Side-chain edits in a minibinder against a SUKH-3 domain containing protein

The starting design is a 65-residue minibinder that lays two helices and their connecting loop against a SUKH-3 domain containing protein. All structures and binding effects described here are inferred by computation, not observed in experiments.

Target sequence: MSSWSPEVDEVLEASGWTPGRKVDTARWRSMFHAVGLAMHDAAEAFLQEFGGLTVNVSGPGISCARTPFELNPELAWGEDDRFTEWGEAIGRHLYPLGELDHGRFFLGIDEVGMIYLVETWVASFGPMPHAMENLVLGVAPRRIDEGYEPAGQPS

Starting design: YKEEKIRAYKERIAALIKLINSNKSTNFLFPVDANEEEKEKYRKEAVKEMLARIKEYEELIKKLQ

Predicted starting complex, target first:
């Protein structure tokens, strides 16, 4: 059962999503486990349902432009230090989901289902499933990195 | 994984240079009611951030080599 508006369902279905979609996540789990990123339950659930989708939206949104995103964790390969460092700084276990805006930003998810924009700064889209509406309909994420000190050194 | 990381960083540098040379990637951060002056300010900020990422990748490649 959808927890989004009909417009969001239509966009997701046009991108290849169907209710009950479940794709294999083993390849992504293996890739990132090798570099110290364990796929937590929230990441697995998200990627089983949405992994592999390219959502191609454009035009004005609710508070910002609607912007394409690609939900393929492989697009963040080599960014394990960025996700680990930001995770430590904000007290969460961040896992990569893909890219936003043609590779301008990375997307991540924490262990409680919050979706993040990840860059040299970090912002929150809020929790799933509402975060998906925000991504599709063009709601700007809330920047959350101000006032944080990194918990550790990049390695 | 070292060689795979270097390849990924080089590809991202190339992609970021392409985005800097176009205005496509800067639309996301515009408030829906931004005027052209505000849009140009957002574009300049985006370029600064992308250049910072390029510098990060260049330093990471050096470290791995």
């Amino acid at each position: 059962m959808s927890s989004w508006s009909p417009e969001v369902d239509e966009v997701l279905e046009a991108s290849g999503w169907t209710p009950g979609r479940k794709v294999d996540t083993a390849r992504w789990r293996s890739m990132f486990h090798a570099v110290g990123l364990a796929m937590h339950d929230a990441a697995e659930a998200f990627l089983q349902e949405f992994g592999g989708l390219t959502v191609n939206v454009s035009g004005p949104g609710i508070s910002c432009a609607r912007t394409p995103f690609e939900l393929n964790p492989e697009l963040a390969w080599g960014e394990d230090d960025r996700f680990t460092e930001w995770g430590e700084a904000i007290g969460r276990h961040l896992y990569p989901l893909g890219e936003l805006d043609h590779g301008r930003f990375f997307l991540g998810i924490d262990e409680v289902g919050m979706i993040y924009l990840v860059e040299t700064w970090v912002a929150s889209f809020g929790p799933m499933p509402h975060a998906m509406e925000n991504l599709v309909l063009g709601v700007a994420p809330r920047r959350i990195d101000e006032g944080y000190e990194p918990a550790g050194q990049p390695s | 994984y070292k060689e795979e990381k270097i390849r990924a960083y080089k590809e991202r540098i190339a992609a970021l240079i392409k985005l800097i040379n176009s205005n496509k990637s800067t639309n996301f951060l515009f408030p829906v009611d931004a005027n052209e002056e505000e849009k140009e300010k957002y574009r300049k900020e985006a370029v600064k951030e992308m250049l910072a990422r390029i510098k990060e990748y260049e330093e990471l490649i050096k470290k791995l080599q």

Helix 1 follows the target from Leu75 to Asp80. Its Arg12 hydrogen-bonds to the backbone there and forms a salt bridge with target Glu79. In the binder's loop, Phe28 rests on a largely hydrophobic patch, and Val32 pairs backbone to backbone with target Ser63. Helix 2 meets a charged surface, where binder Glu49, Arg53 and Glu56 form salt bridges with target Arg104, Glu119 and Arg82, respectively. Each design is made from and compared with the parent, meaning the best design so far, initially the starting one.

N27W+P31Y+V32F+M50L is expected to be a weaker binder than the parent. Binder Phe32 lies against target Pro60 and Cys64 but lacks the backbone hydrogen bond that valine makes with Ser63, and binder Leu50 only grazes target Arg104. The bulkier loop may be unable to hold its backbone in the pairing position, although no single edit can be blamed.

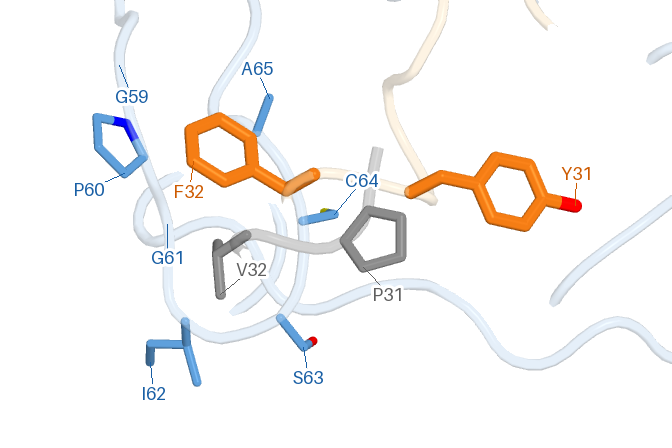
V32F and P31Y beside target Gly59 to Ala65, with old side chains in gray, new ones in orange and target residues in blue. In every panel, a dashed line is a polar contact in that particular model; the text goes by what most predictions agree on, which may be fewer bonds.

With N27W+F30E+V32F, a weaker binder is also expected. Binder Phe32 again lacks the bond to target Ser63, and Leu29 of the binder leaves target Phe105. A new salt bridge from binder Lys24 to target Asp101 apparently does not compensate. The repeated loss points to the backbone pairing, but N27W accompanies V32F both times.

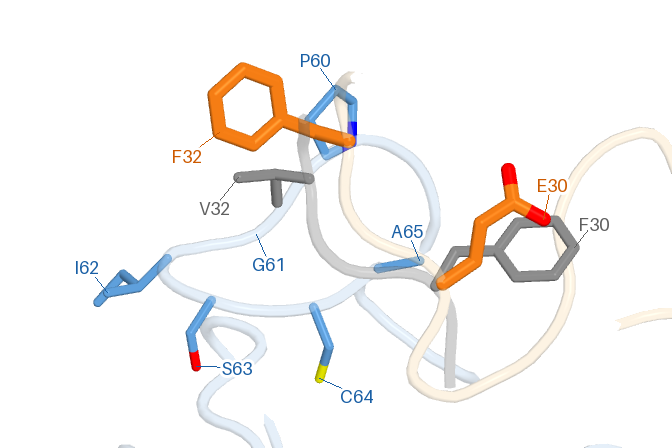
V32F and F30E beside target Pro60 to Ala65.

The design N27Y+L29Y+E49W+E56T is expected to be a much weaker binder. It cannot be placed reliably on the target, so its contacts are unknown. In the parent, binder Glu49 and Glu56 pair with target Arg104 and Arg82, and removing both acids plausibly leaves helix 2 poorly matched to those positive charges.

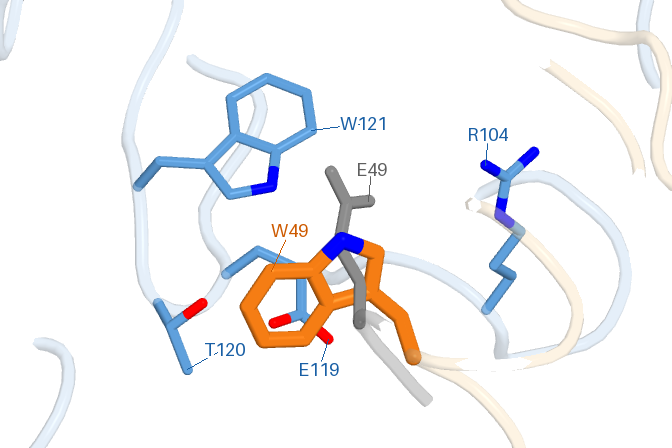
E49W with target Arg104, Glu119, Thr120 and Trp121.

Y1L+F30V+E49D+Y57I gives what is expected to be a weaker binder. Binder Asp49 keeps the salt bridge to target Arg104 and the hydrogen bond to Trp121. Ile57, however, has no hydroxyl to offer target Glu79, and helix 1 loses hydrogen bonds to the target backbone at Leu75 and Gly78. These losses seem likelier causes than the shorter acid.

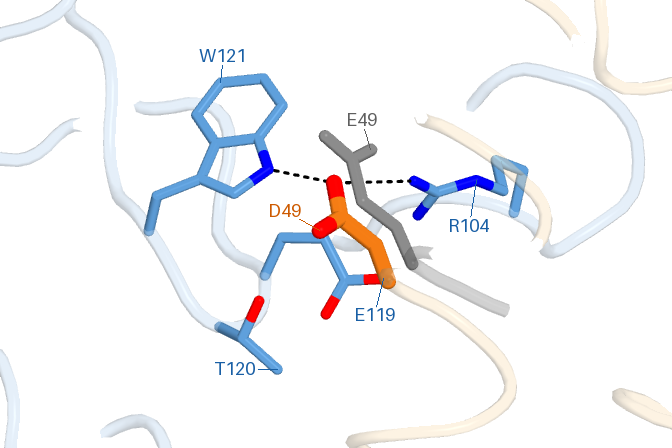
E49D with target Arg104, Glu119, Thr120 and Trp121.

For Y1F+Y9Q+E56H, the expectation is a weaker binder. Binder Phe1 comes away from the target, Gln9 bonds to the backbone of target Trp77 instead of Gly78, and His56 does not keep the salt bridge to target Arg82. The unedited binder Arg12 also loses its pairing with target Glu79, which suggests that the disturbance spreads beyond the edited sites.

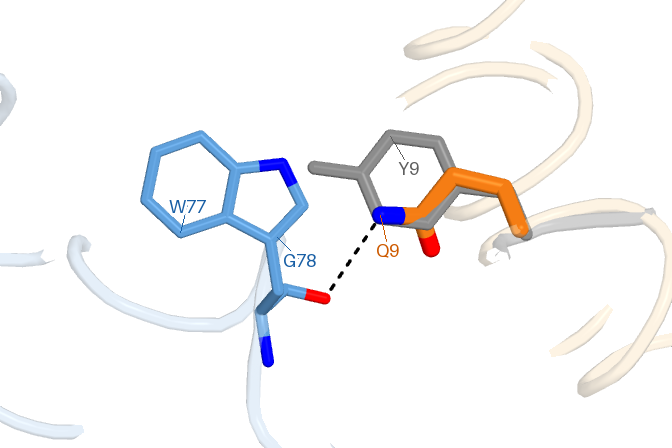
Y9Q near target Trp77 and Gly78, with the old binder laid onto the new pose.

R12M+L19Q+T26N is likewise expected to be a weaker binder. Binder Met12 still rests on target Glu79 and Phe106, but without arginine's guanidinium group it makes neither the salt bridge nor the hydrogen bonds to the target's Leu75 and Trp77 backbone. Binder Gln19 gains bonds to the backbone of target Asp101 and His102. Filling the space at position 12 is probably no substitute for its polar contacts.

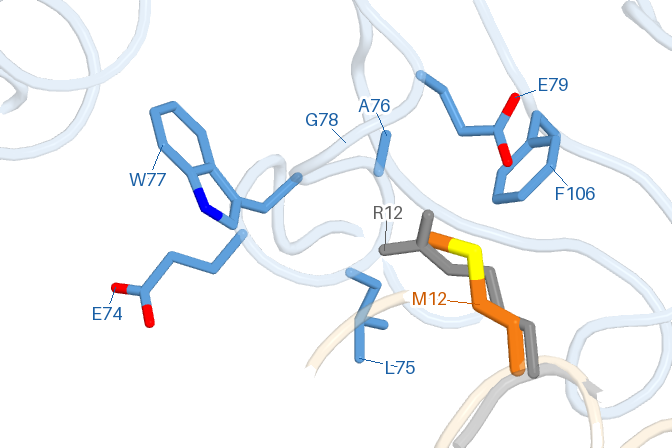
R12M with target Glu74 to Glu79 and Phe106.

A weaker binder is expected from K24Q+S25H+R53D. In the parent, Arg53 bonds to the backbone of target Gly103 and Arg104, lies on Phe106 and pairs with Glu119. Aspartate gives all this up and puts a negative charge near that same glutamate. Since binder positions 24 and 25 hardly engage the target, the charge reversal is the likeliest cause.

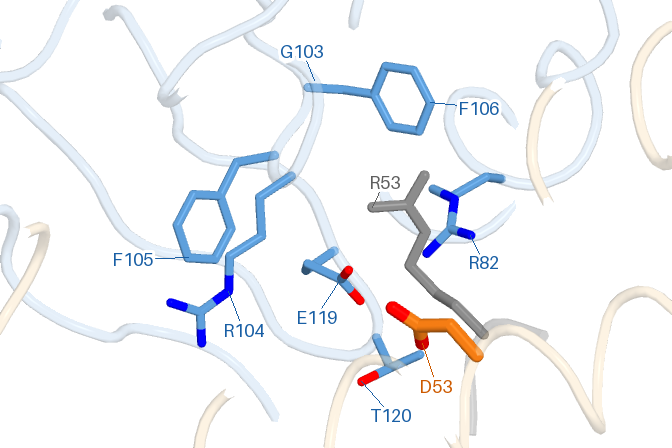
R53D with target Arg82, Gly103 to Phe106, Glu119 and Thr120.

L19I+F30E+E56N is expected to be a weaker binder as well. Binder Ile19 keeps contact with target Arg104 but not His102, while position 30 stays at the margin of the interface. The shorter, neutral Asn56 loses the salt bridge to target Arg82, which may account for part of the decline.

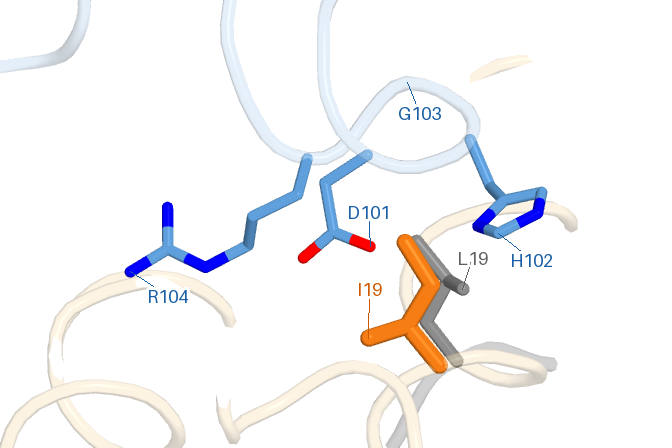
L19I beside target Asp101, His102, Gly103 and Arg104.

E4D+L19I+L29I is expected to bind about as well as the parent, which is retained. Binder Asp4 only brushes target Trp77, and Ile29 sits on target Phe105 as leucine does. L19I is tolerated here, so the preceding decline more probably comes from E56N or F30E.

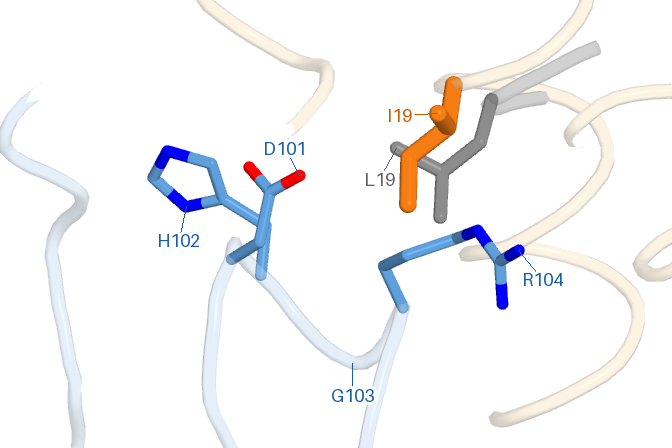
L19I with the target segment from Asp101 to Arg104.

Y9R+A46L+R53H yields what is expected to be a much weaker binder. Binder His53 touches target Glu119 and Thr120 without arginine's salt bridge or backbone bonds. Binder Arg9 trades tyrosine's bond to target Gly78 for salt bridges with Glu79 and Asp81, close to the like-charged Arg82, and binder Arg12 loses its hold on the target backbone. New charge pairs seem not to offset disruption along both helices.

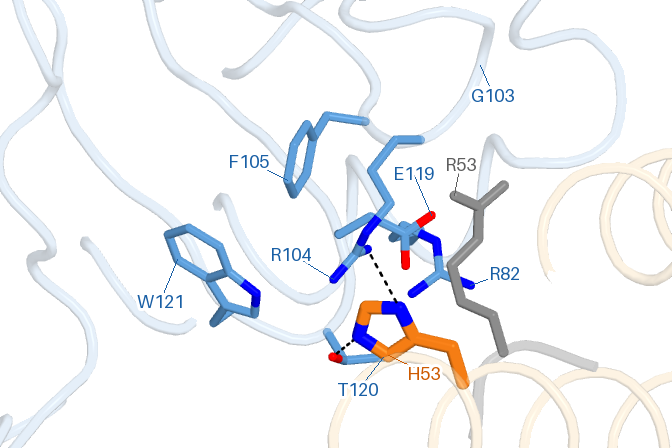
R53H with target Arg82, Gly103 to Phe105 and Glu119 to Trp121.

With S25A+F28Y+E49D, essentially no change in binding is expected, and the parent stays. Binder Asp49 preserves the polar contacts with target Arg104 and Trp121. Tyr28 shows no consistent contact with the hydrophobic patch that phenylalanine covers, and the contacts do not explain why this costs so little.

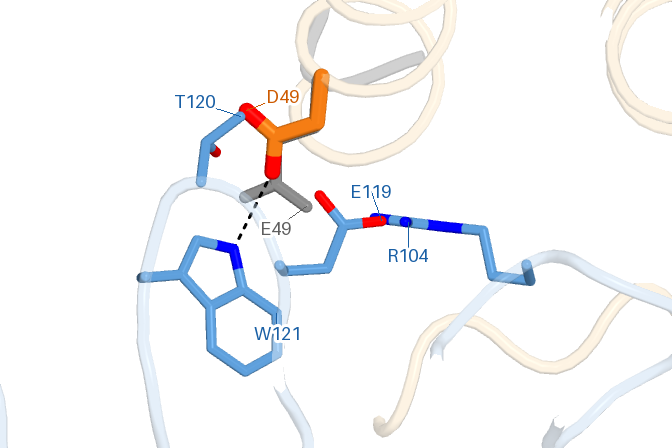
E49D beside target Arg104 and Glu119 to Trp121.

S25K+F28I+M50Q+K63L is expected to be a weaker binder. Binder Ile28 reaches target Thr67, Leu100 and Phe105 but no longer Cys64, Phe125 or Pro141. Binder Leu29 also slips off target Phe105, and Gln50 scarcely meets target Arg104. Thinner hydrophobic packing is a reasonable explanation, though the preceding design cautions against assigning it to position 28 alone.

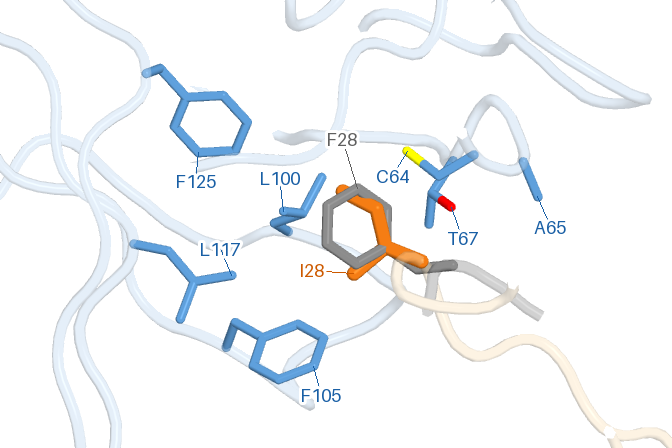
F28I with target Cys64, Thr67, Leu100, Phe105 and Phe125.

A8I+L19F+F28Y+E49D is expected to be a stronger binder and becomes the parent. Binder Ile8 lies against target Trp77, which alanine hardly reaches, and Phe19 covers target Gly103 and Arg104 where leucine meets His102 and Arg104. Binder Asp49 keeps its bond to target Trp121 but not its salt bridge, and Tyr28 again has no consistent contact. Because F28Y and E49D make little difference alongside S25A, the larger nonpolar side chains on helix 1 are the likelier source of the gain, though neither is tested alone.

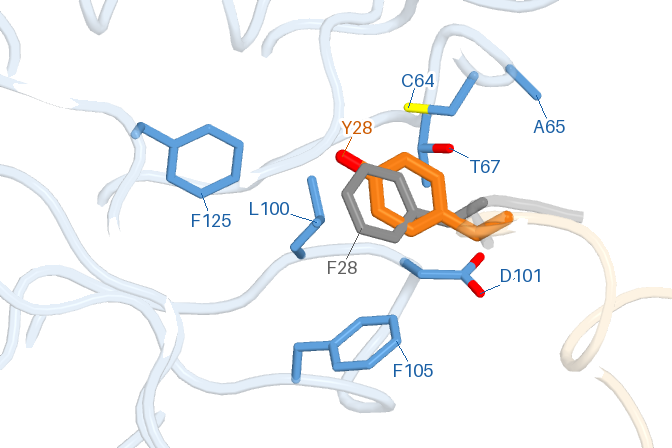
F28Y with target Cys64, Thr67, Leu100, Phe105 and Phe125.

Made from this new parent, Y9K+A46V+E56Q is expected to be a much weaker binder. Binder Lys9 still bonds to the backbone of target Gly78 and adds a salt bridge with Asp81, but the ring's packing is gone. Gln56 reduces the salt bridge with target Arg82 to a hydrogen bond. Binder Val46 meets target Arg104 while Phe19 loses that contact. Each shift may contribute, but the size of the drop is not obvious from the contacts.

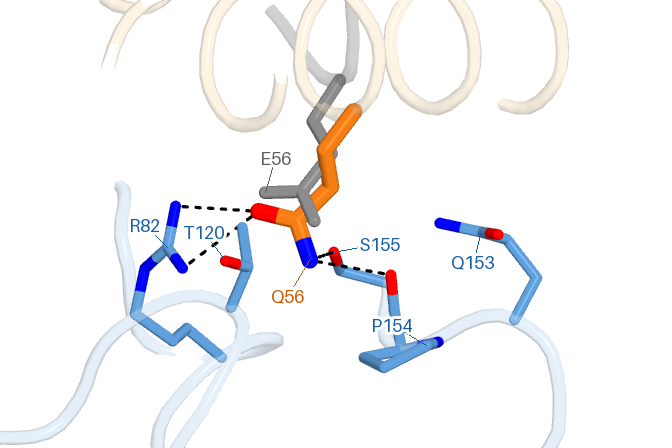
E56Q with target Arg82, Thr120 and Gln153 to Ser155.

The edits Y1S+R12K+M50A are expected to make a weaker binder. Binder Lys12 retains the salt bridge with target Glu79 and the bond to Leu75, but not the bond to Trp77 or the contact with Phe106. As with methionine earlier, it appears to do only part of arginine's job. Binder Ala50 is also too short for target Arg104, and Ser1 leaves target Trp77.

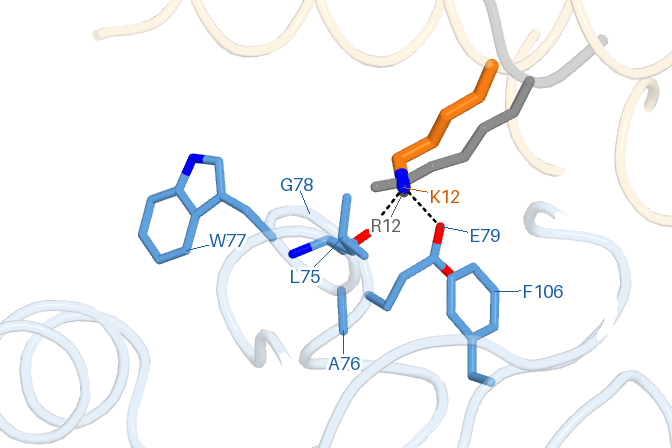
R12K with target Leu75 to Glu79 and Phe106.

F19L+D49N+A52L+E56G is expected to be neither stronger nor weaker as a binder, and is not carried forward. Binder Leu19 makes little contact, and Gly56 cannot pair with target Arg82. On the other hand, Leu52 settles on target Thr120, Asn49 hydrogen-bonds to it, and the backbone of binder Ala46 bonds to target Arg104. Gains may balance losses, so neither Phe19 nor the acids at 49 and 56 appear indispensable.

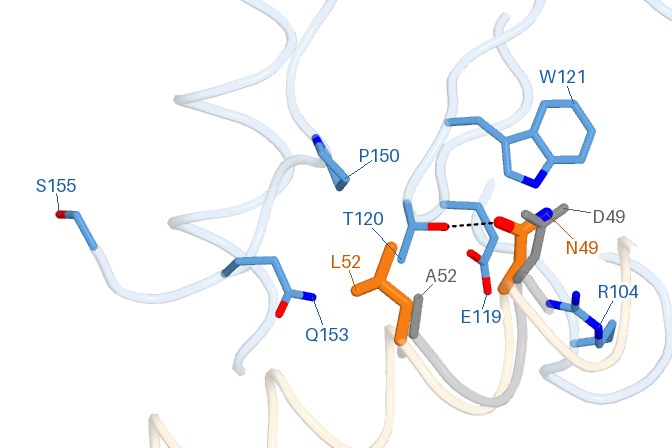
D49N and A52L with target Arg104, Glu119, Thr120 and Trp121.

For E4W+Y9T+Y28L+R53P, a much weaker binder is expected. No dependable arrangement of the complex emerges, so any explanation rests on chemistry. Proline removes the side chain that pairs with target Glu119 and, lacking a backbone amide hydrogen, probably distorts helix 2. The binder also loses the Tyr9 ring that lies over target Gly78 in the parent.

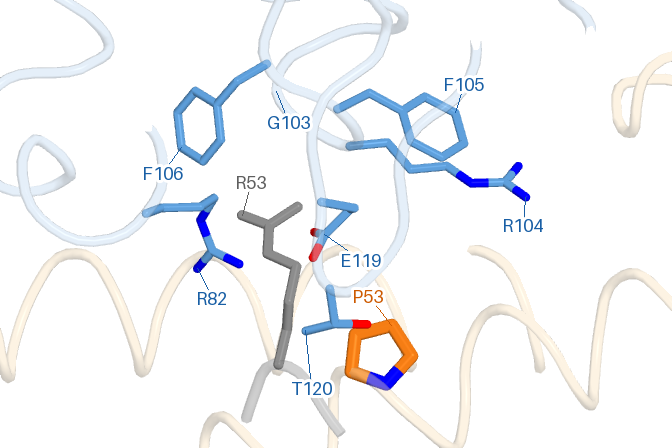
R53P with target Arg82, Gly103 to Phe106, Glu119 and Thr120.

Y1G+A15L+K18D gives what is expected to be a stronger binder, and it replaces the parent. Binder Leu15 reaches target Gly103, which alanine does not. Gly1 gives up the contact with target Trp77, but binder Lys5 now lies against that ring, and Asp18 stays clear of the target. Glycine leaves the target backbone open to close approach, so packing by Leu15 is a plausible cause, although the edits are not separated.

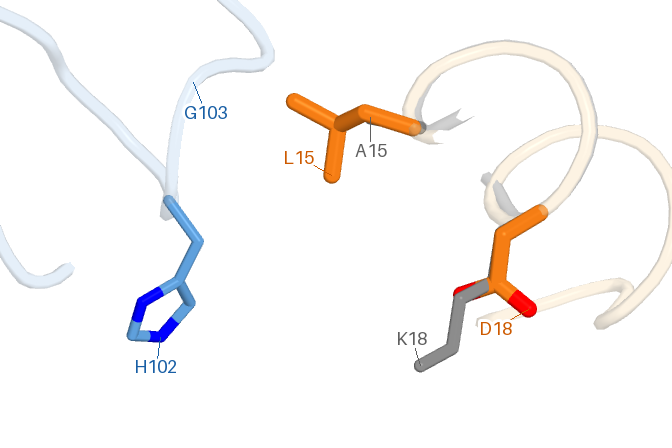
A15L and K18D with target His102 and Gly103.

I8V+F30V+K44M+L51E is expected to bind about as well as this parent, which is kept. Binder Val8 only skims target Trp77, while Tyr28 gains contact with target Phe105. Binder position 30 remains peripheral and positions 44 and 51 lie outside the interface, which may be why such different side chains are tolerated there.

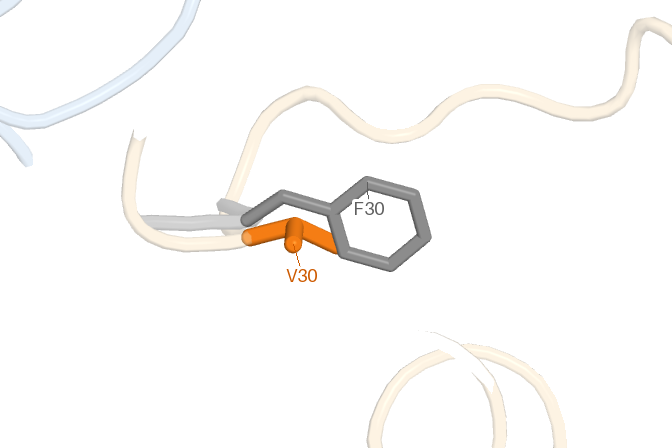
F30V, with no target residue close enough to be drawn.

The best design overall carries Y1G+A8I+A15L+K18D+L19F+F28Y+E49D and is expected to be a much stronger binder than the starting design.

Final design: GKEEKIRIYKERIALLIDFINSNKSTNYLFPVDANEEEKEKYRKEAVKDMLARIKEYEELIKKLQ

Its interface is predicted with confidence. In this model binder Tyr28 does rest on target Cys64, Thr67, Leu100 and Phe125, despite its lack of consistent contact in earlier designs, and binder Leu29 lies against target Phe105, Trp121 and Pro141.

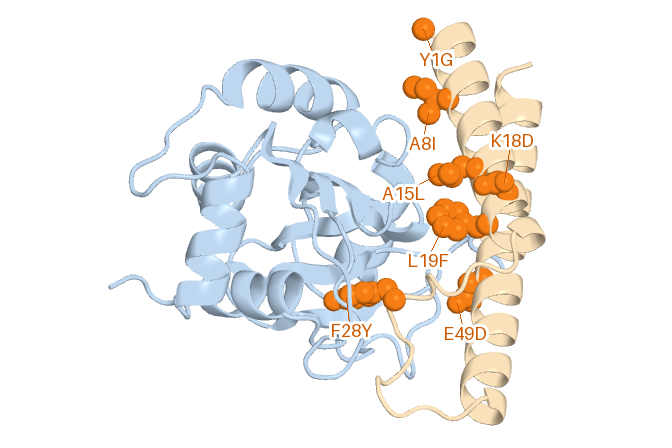
The whole final complex, with the target in pale blue, the binder in pale orange and the side chains that differ from the start as orange spheres.

The predictions favor arginine at binder positions 12 and 53, where it can pair with a target acid (Glu79 and Glu119, respectively), hydrogen-bond to the target backbone and lie on target Phe106. Every design replacing either one is expected to be a weaker binder, though each also carries other edits. The same holds for binder Tyr9 over target Gly78, Tyr57 at target Glu79, Met50 against target Arg104, and Val32, whose backbone pairs with target Ser63.

Around this core, the predictions favor larger nonpolar side chains along helix 1, with Ile8 facing target Trp77 and Leu15 and Phe19 facing target Gly103 and Arg104. The binder's loop is suited by an aromatic residue at 28 and an aliphatic one at 29. Position 49 accepts an acid or amide that can hydrogen-bond near target Trp121, and glutamate at 56 suits target Arg82, its loss being tolerated only in a design that adds contacts with target Thr120. The predictions disfavor an acid, histidine or proline at binder position 53, partial substitutes for arginine at 12, and bulky loop edits that break the backbone pairing at 32.